Side-chain edits in a minibinder against a PaaI family thioesterase

A tyrosine on one of the target's strands, close to a proline-bearing loop, was the landmark of this site on a PaaI family thioesterase from Lactobacillaceae. Facing it was a helical minibinder of 81 residues. All structures and outcomes here were computed, so they are predictions of binding rather than measurements.

Target sequence, possibly one domain of the protein: MNLLELLNIEIMTSTPTKVLLQMPISSKHLQPFGLVHGGLNTVLAETAASIGANLKLASSQHAVGIDVQTHHLKTVTQGQGILYVCATPLSQTHSLQVWQAYTYLTPDTKTSFSTITLKNSHQSE

Starting binder: GIEELSKMARKVFLDLEKKSTDQRLKDYANQVYHVLYYFAEDFKDDPEFLRIHREYIEAVKNRDVEKLKELLKEAKDLINN

Here is the predicted structure of the unmutated complex.
């Protein structure tokens, strides 16, 4: 069972320039005091960026995250439904991609903002 | 056009979020809403996207969960081809 399956992270759509994921909130996402673990914002952000970044590339290449920075904006509790992420690119070059991502409860209620840098590499070299 | 539809969709969604305690209804409404929100610019001239937008507004006003489920499927199919 991979991490996305363990966390119940679902792909709503994925393209080379926009990725939407959702994570239905349940008790396994909570830290001991009943808040959703803030690190899950970062997991969602990096996952979404990695999916899109790899879709941009030819099958002989892959993108691997080399830096992630997350600003946590709002705490999340159990009972708030589903935590979403939308990731879009800021820069896509031959060697590097930079993506941005917001996590949110609704488009009007952002819970985090992240930047993600990925390195493009050839897979079979 | 799309600007007017986006404003109305946001208005009916925020009203639903404020007034409803039905989490299942709110989850389906939000799932459609964020697709409409994040793909509005990409699909602003697509007649099917505009239809889904208009029907979303009515479905939220009517609290019609089954219609929201249909619209979610249609929206996903449209943005994923």
């Amino acid at each position: 069972m991979n991490l996305l399956e363990l966390l119940n992270i679902e792909i709503m759509t994925s393209t080379p320039t926009k990725v939407l994921l959702q994570m239905p909130i349940s008790s396994k996402h909570l830290q001991p005091f009943g808040l959703v673990h803030g690190g899950l914002n970062t997991v969602l952000a990096e996952t979404a960026a990695s999916i899109g970044a790899n879709l941009k590339l030819a099958s002989s290449q892959h993108a691997v995250g080399i830096d992630v920075q997350t600003h946590h904006l709002k705490t999340v509790t159990q009972g708030q439904g589903i935590l979403y992420v939308c990731a879009t690119p800021l820069s896509q070059t031959h060697s590097l991609q930079v993506w941005q991502a917001y996590t949110y409860l609704t488009p009007d209620t952002k819970t985090s903002f992240s930047t993600i840098t990925l390195k493009n590499s050839h897979q079979s070299e | 056009g799309i600007e007017e539809l986006s404003k109305m969709a946001r208005k009916v969604f925020l009203d639903l979020e404020k007034k409803s305690t039905d989490q299942r209804l709110k989850d389906y409404a939000n799932q459609v809403y964020h697709v409409l929100y994040y793909f509005a610019e990409d699909f602003k001239d697509d007649p099917e996207f505009l239809r889904i937008h208009r029907e979303y507004i009515e479905a939220v006003k009517n609290r019609d969960v089954e219609k929201l489920k249909e619209l979610l499927k249609e929206a996903k199919d449209l943005i994923n081809n």

That tyrosine, Tyr104, lay among the target's strand residues Leu20, Tyr84 and Cys86, which met binder helix 2. The target's loop at Pro107 and Asp108 met helices 1 and 2, and its Met12 and Thr13 met helix 4. Each candidate was made from the running best, initially the starting binder, and compared with it. Edited positions always belong to the binder.

The first candidate, Asn30Leu, replaced a helix 2 residue that lay against the target's Tyr84 and Thr106 and hydrogen-bonded to the backbone of Leu105. Computed binding went down sharply, and no reliable complex was obtained. Leucine is similar in size but has no amide, so the missing backbone bond was a likely cause.

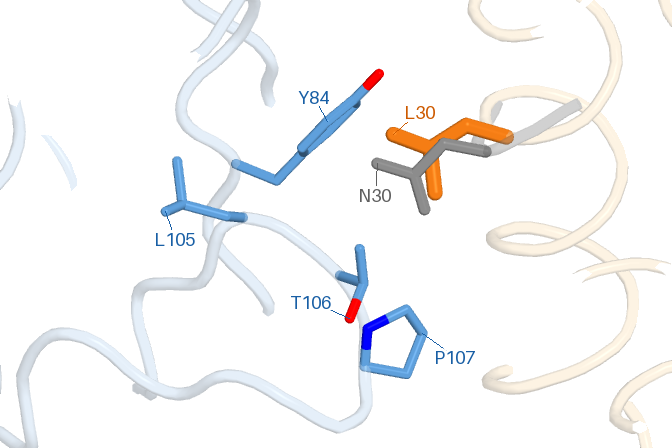
Asn30Leu beside target Tyr84, Leu105, Thr106 and Pro107, with the old side chain in gray, the new one in orange and target residues in blue. Each close-up shows one of several predicted models, with close polar atoms joined by dashes; the text goes by what most predictions agree on, which may be fewer bonds.

In Tyr33Phe + Tyr38Phe + Ile79Gln, the original Tyr33 touched the target's Pro107 and hydrogen-bonded to Asp108. Tyr38 rested on target Cys86 and Tyr104, with a backbone hydrogen bond to Lys18, and Ile79 touched target Thr13. The ranking was essentially unchanged, and the edits were not kept. Phe33 lost the Asp108 bond, Phe38 added contact with Pro107, and Gln79 hydrogen-bonded to target Ser14, while binder Asn80 let go of Thr13. Gains and losses may have cancelled.

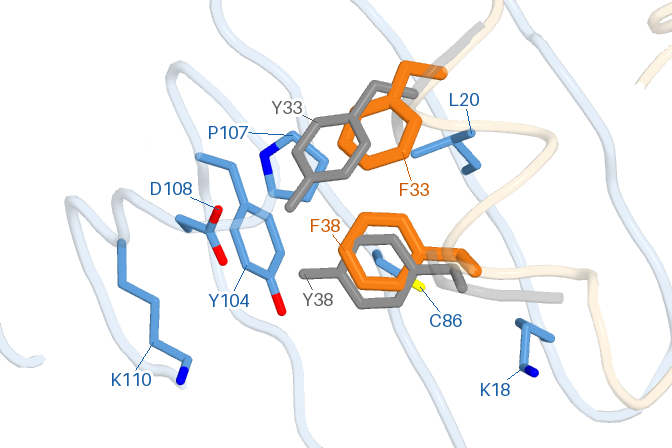
Tyr38Phe and Tyr33Phe near target Lys18, Cys86, Tyr104, Pro107 and Asp108.

Asn30Tyr + Tyr37Phe + Ile79Met altered the asparagine bonded to the target's Leu105 backbone, a ring resting on its Pro107, and the isoleucine at its Thr13. The set was predicted to impair binding severely, and the binder could not be placed with confidence. Losing Asn30 was a plausible cause, given the leucine result, although the other edits were not tested separately.

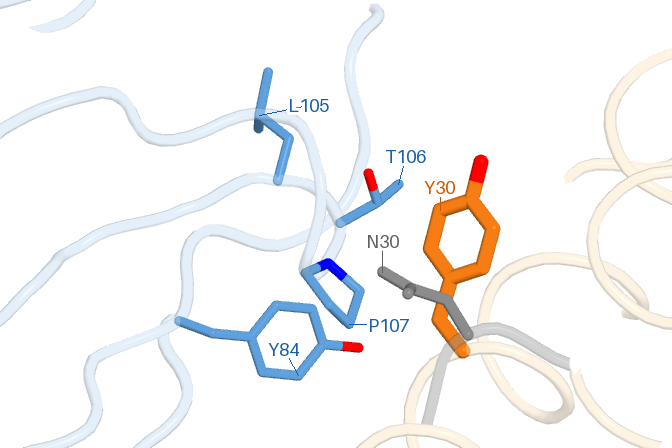
Asn30Tyr with target Tyr84, Leu105, Thr106 and Pro107.

Arg10Met changed a helix 1 arginine that leaned on the target's Asp108 and formed a salt bridge with it. This candidate ranked worse. Methionine only grazed Asp108, and binder Asn80 lost its hydrogen bond to target Thr13. A long but neutral side chain apparently could not stand in for the charge pair.

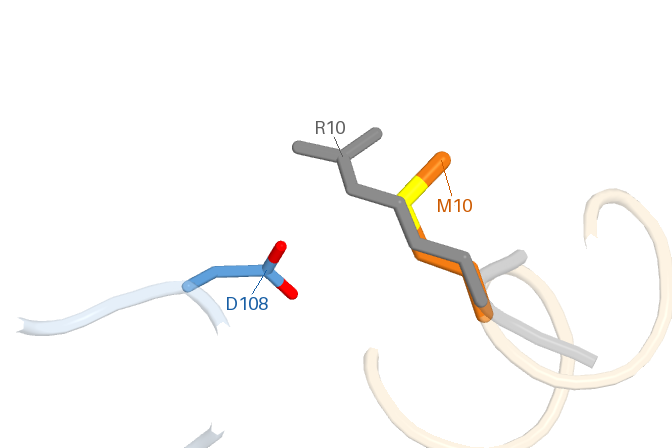
Arg10Met opposite target Asp108.

Phe39Glu exchanged a helix 2 ring lying across the target's Thr13, Lys18 and Leu20 for an acid. The edit was computed to be highly unfavorable. Glu39 formed a salt bridge with Lys18 but gave up the ring's packing. Covering this partly nonpolar patch seemed to matter more than another ion pair with a lysine already engaged by binder Asp42.

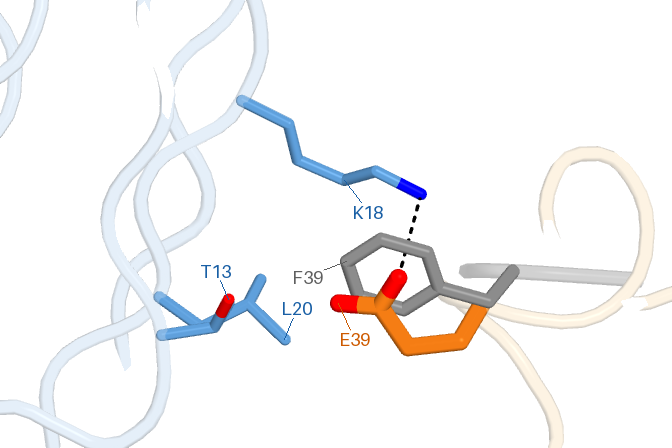
Phe39Glu among target Thr13, Lys18 and Leu20.

Tyr33Asn + Lys76Trp + Ile79Leu involved the tyrosine at the target's Pro107 and Asp108, and helix 4 residues touching its Met12 and Thr13, respectively. Computed binding fell steeply, with no dependable binding arrangement to inspect. Removing the ring from the proline or forcing a tryptophan against Met12 could each have been responsible.

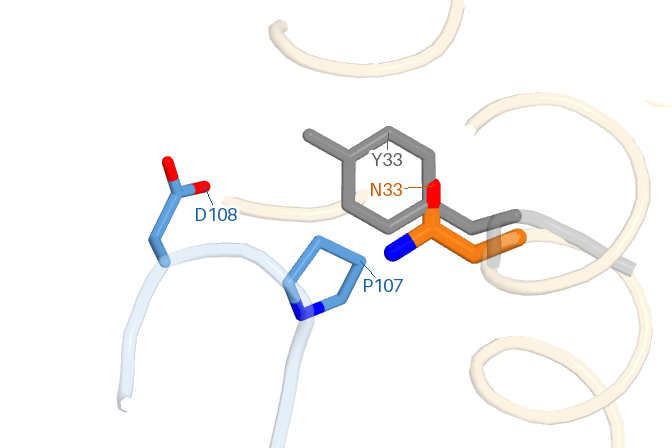
Tyr33Asn next to target Pro107 and Asp108.

Phe39Tyr added a hydroxyl to the ring that covered the target's Thr13, Lys18 and Leu20. It was predicted to improve binding and became the running best. Tyr39 kept that packing and hydrogen-bonded to Thr13 and the Lys18 backbone. On helix 4, Leu72 came against target Met12, and Asn80 traded its bond to Thr13 for one to the target's Ser14 backbone. Tyrosine probably suited a patch where nonpolar surface bordered polar groups, since it could serve both.

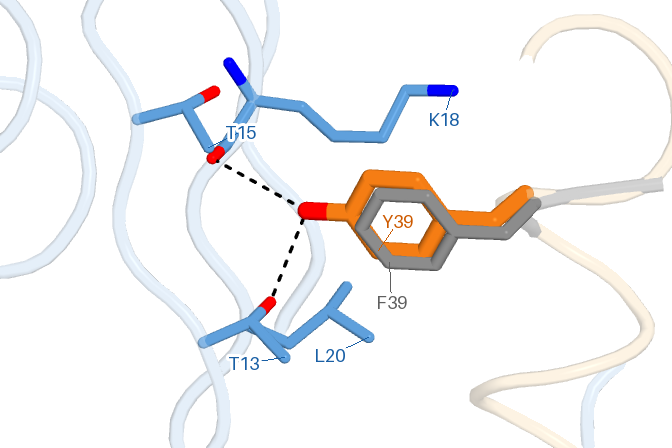
Phe39Tyr with target Thr13, Thr15, Lys18 and Leu20.

Arg10Leu, made on the Tyr39 design, replaced the salt-bridge partner of the target's Asp108. It ranked far worse. Leu10 made no lasting contact, and binder His34 came away from target Leu20 and Tyr104, touching Thr106 instead. As with methionine, the lost charge was the likely problem, and here the binder's seating seemed to shift too.

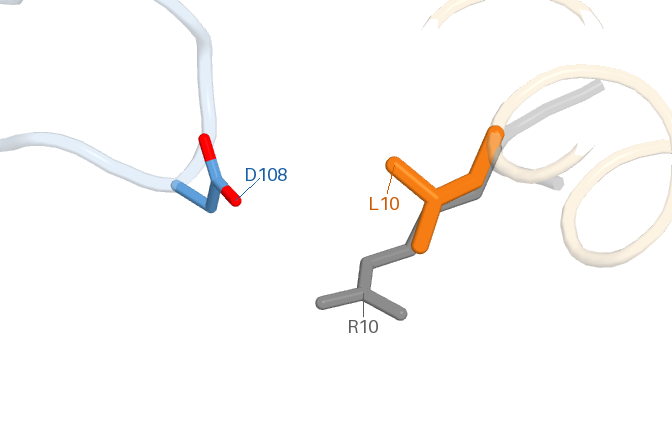
Arg10Leu facing target Asp108.

Leu14Phe + Tyr39Phe + Leu72Lys changed a helix 1 leucine that just brushed the target's Asp108, the tyrosine bonded to its Thr13 and Lys18, and the leucine on its Met12. Together they were computed to be strongly unfavorable. Phe14 settled against Asp108, but Phe39 lacked the hydrogen bonds and no longer reached Leu20, and Lys72 only skimmed target Gln22. Binder His34 also lost its bond to Tyr104. Undoing the earlier gain probably contributed, though the other edits may have added to the drop.

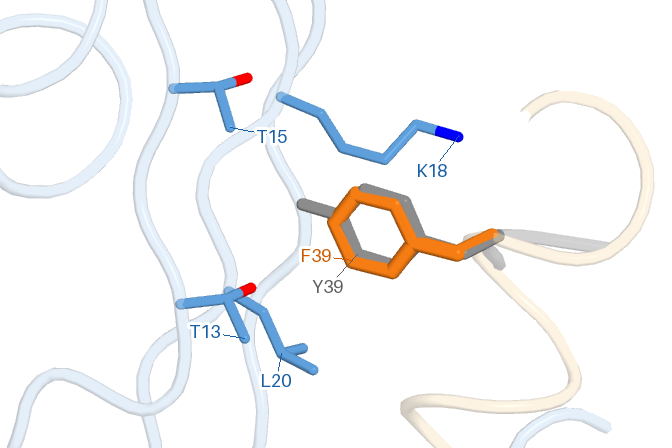
Tyr39Phe beside target Thr13, Thr15, Lys18 and Leu20.

Asn80His edited a residue near the end of helix 4 that touched the target's Thr13 and hydrogen-bonded to the backbone of Ser14. Computed binding held about level, and Asn80 was retained. Histidine reproduced both interactions, suggesting that another compact hydrogen-bonding side chain could do the same job.

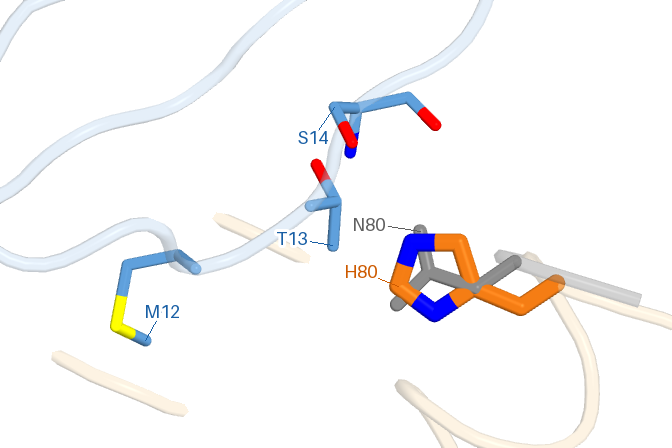
Asn80His along target Met12, Thr13 and Ser14.

Tyr38Glu replaced a ring that, in the running best, nestled among the target's Leu20, Cys86, Tyr104 and Pro107. A large impairment of binding was predicted. Glu38 kept the backbone bond to Lys18, still touched Cys86 and hydrogen-bonded to Tyr104, but the remaining packing was gone. Binder His34 and Tyr39 also lost Leu20. This largely nonpolar surface seemed to call for a ring, as the phenylalanine tolerated in an earlier set also suggested.

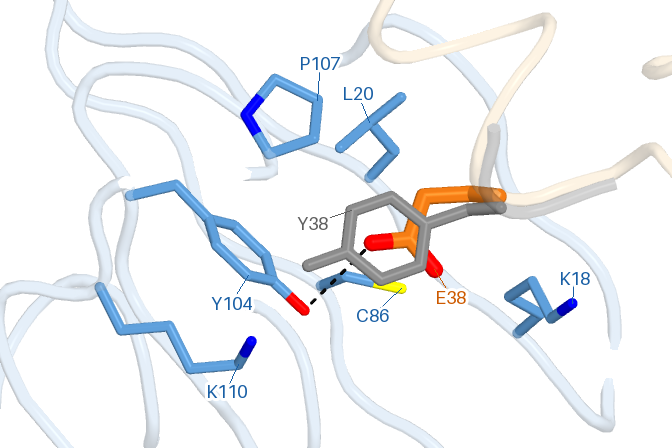
Tyr38Glu amid target Lys18, Leu20, Cys86, Tyr104 and Pro107.

In Phe13Ile + Leu14Tyr + Asn80Arg, the old residues respectively lay on the target's Thr106, grazed its Asp108, and engaged its Thr13 and Ser14. The candidate ranked much worse. None of the new side chains stayed in contact with the target. Binder Asn30 also lost its bond to the Leu105 backbone, and His34 its bond to Tyr104. Loosening both ends of the interface may have unsettled the middle, but no edit could be singled out.

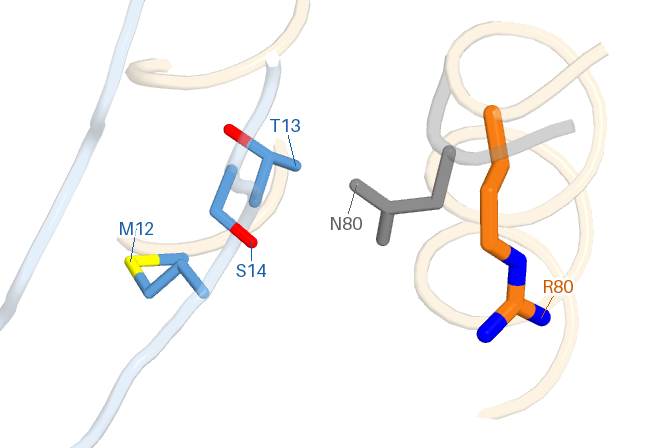
Asn80Arg near target Met12, Thr13 and Ser14.

Lys11Glu + His34Pro + Lys61Glu reversed the charge of lysines with no persistent target contact, and replaced a histidine that touched the target's Leu20, Tyr84, Tyr104 and Pro107 and hydrogen-bonded to Tyr104. Computed binding went down a long way. Pro34 touched only Tyr104 and Pro107, without the hydrogen bond, and binder Leu72 left target Met12. Proline tends to distort helices, which made it the leading suspect, though the charge reversals may have contributed.

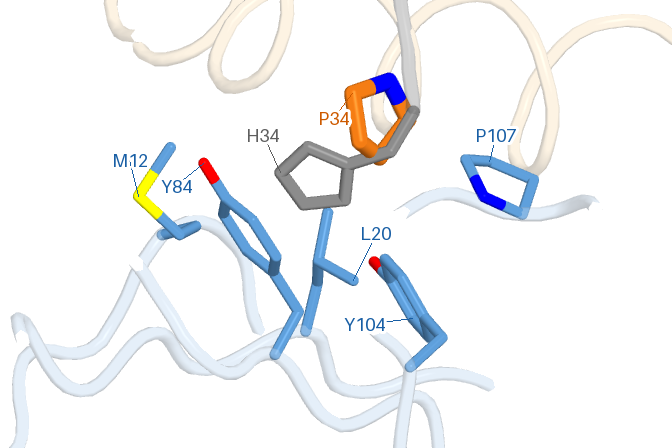
His34Pro with target Met12, Leu20, Tyr84, Tyr104 and Pro107.

Leu14Tyr + Glu17Asp + Gln31Ile altered the leucine at the fringe of the target's Asp108, a glutamate with no regular contact, and a helix 2 glutamine. That glutamine hydrogen-bonded to target Gln22 and touched Met12, Ile82 and Tyr84. The combination was computed to be unfavorable. Tyr14 gained hydrogen bonds to target Thr106 and the Asp108 backbone, Asp17 stayed clear, and Ile31 kept only Ile82 and Tyr84. Binder His34 again lost Leu20 and its Tyr104 bond. The new contacts at the loop seemingly did not repay the losses on the strands.

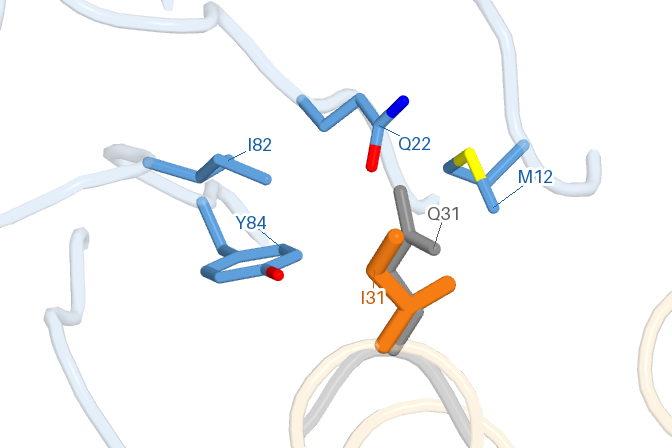
Gln31Ile beside target Met12, Gln22, Ile82 and Tyr84.

His34Ser + Leu72Gly + Lys76Asn shortened the histidine bonded to the target's Tyr104 and the helix 4 residues resting on its Met12. Computed binding went up, and this candidate became the running best with all three edits. Ser34 still touched and hydrogen-bonded to Tyr104 but gave up the histidine's other contacts. Gly72 had no stable contact, and Asn76 only brushed target Met12 and Thr13. The contacts did not explain the gain. Smaller side chains may have eased crowding, but no edit was isolated.

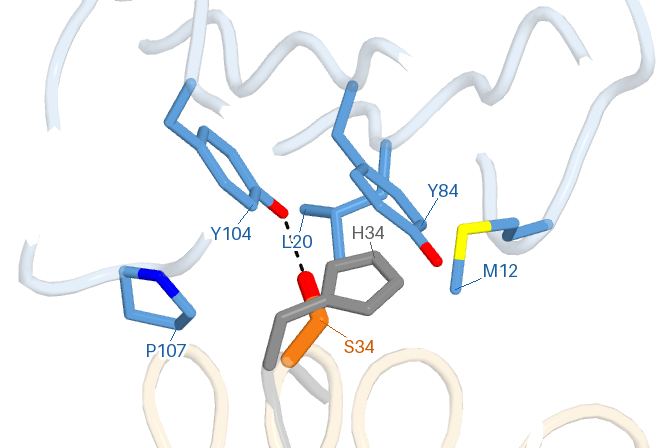
His34Ser with target Met12, Leu20, Tyr84, Tyr104 and Pro107.

Arg10Trp + Glu17Gln + Asn30Tyr, built on that design, replaced the arginine paired with the target's Asp108, a glutamate now skimming its Thr106, and the asparagine bonded to its Leu105 backbone. It ranked far worse and yielded no trustworthy complex. Arg10 and Asn30 had each proved sensitive alone, so losing both was a likely explanation.

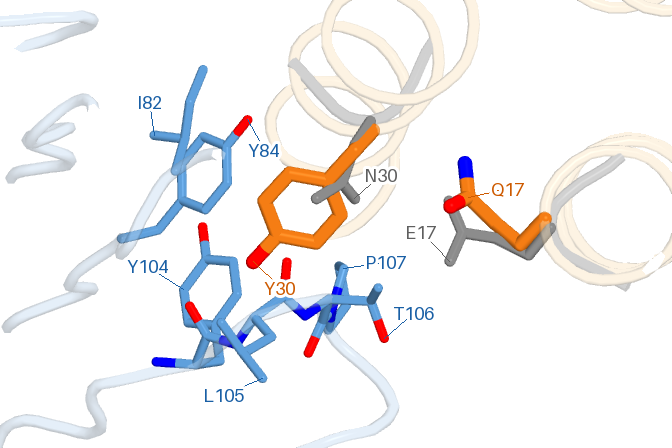
Asn30Tyr and Glu17Gln, overlaid on the earlier design's pose, near target Tyr84, Leu105, Thr106 and Pro107.

Arg10Tyr + Leu14Met + Asn80Asp changed the arginine and leucine facing the target's Asp108, along with the asparagine that now touched its Thr13 and bonded to the backbone of Met12 and Ser14. The edits were predicted to impair binding greatly, and the binder's position was left uncertain. Loss of the salt bridge probably contributed, and aspartate, unlike asparagine or histidine, would have had no side-chain hydrogen to donate to a backbone carbonyl.

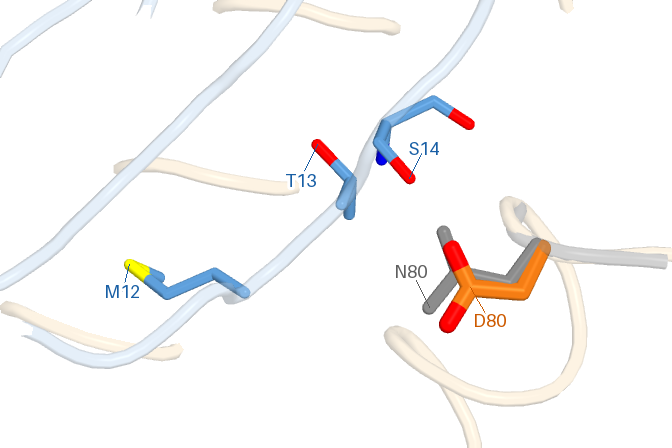
Asn80Asp, overlaid on the earlier design's pose, near target Met12, Thr13 and Ser14.

The best design overall carried His34Ser + Phe39Tyr + Leu72Gly + Lys76Asn. It ranked far better than the starting binder, and its interface was predicted with confidence.

Final binder: GIEELSKMARKVFLDLEKKSTDQRLKDYANQVYSVLYYYAEDFKDDPEFLRIHREYIEAVKNRDVEKLKELGKEANDLINN

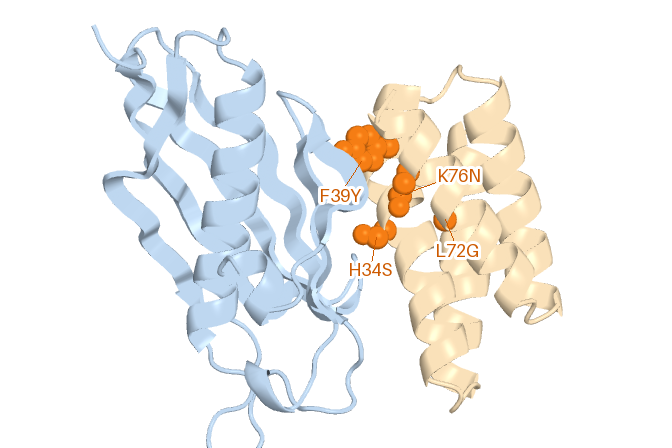
The whole final complex, with the target in pale blue, the binder in pale orange and side chains that differ from the start as orange spheres.

The predictions favored a binder that covered the target's strands with aromatic rings on helix 2 and held the edges with polar side chains. Single edits gave the clearest evidence. Binder position 39 did best as tyrosine, packing over target Thr13, Lys18 and Leu20 while hydrogen-bonding, and position 38 favored a ring among target Leu20, Cys86, Tyr104 and Pro107. Binder Asn30 supplied an amide to the target's Leu105 backbone, and Arg10 a positive charge to its Asp108. Position 80 accepted asparagine or histidine beside the target's Ser14 backbone.

With less certainty, since the edits came in groups, the predictions favored a hydrogen-bonding residue at binder position 34, where serine sufficed to reach target Tyr104, and small residues at 72 and 76. The best design also kept Tyr33 and Tyr37 on target Pro107, Phe13 on Thr106, Gln31 at Gln22 and Asp42 at Lys18. The changes to avoid, by these predictions, were glutamate at binder positions 38 or 39, nonpolar or aromatic replacements for Arg10 or Asn30, and probably proline within helix 2.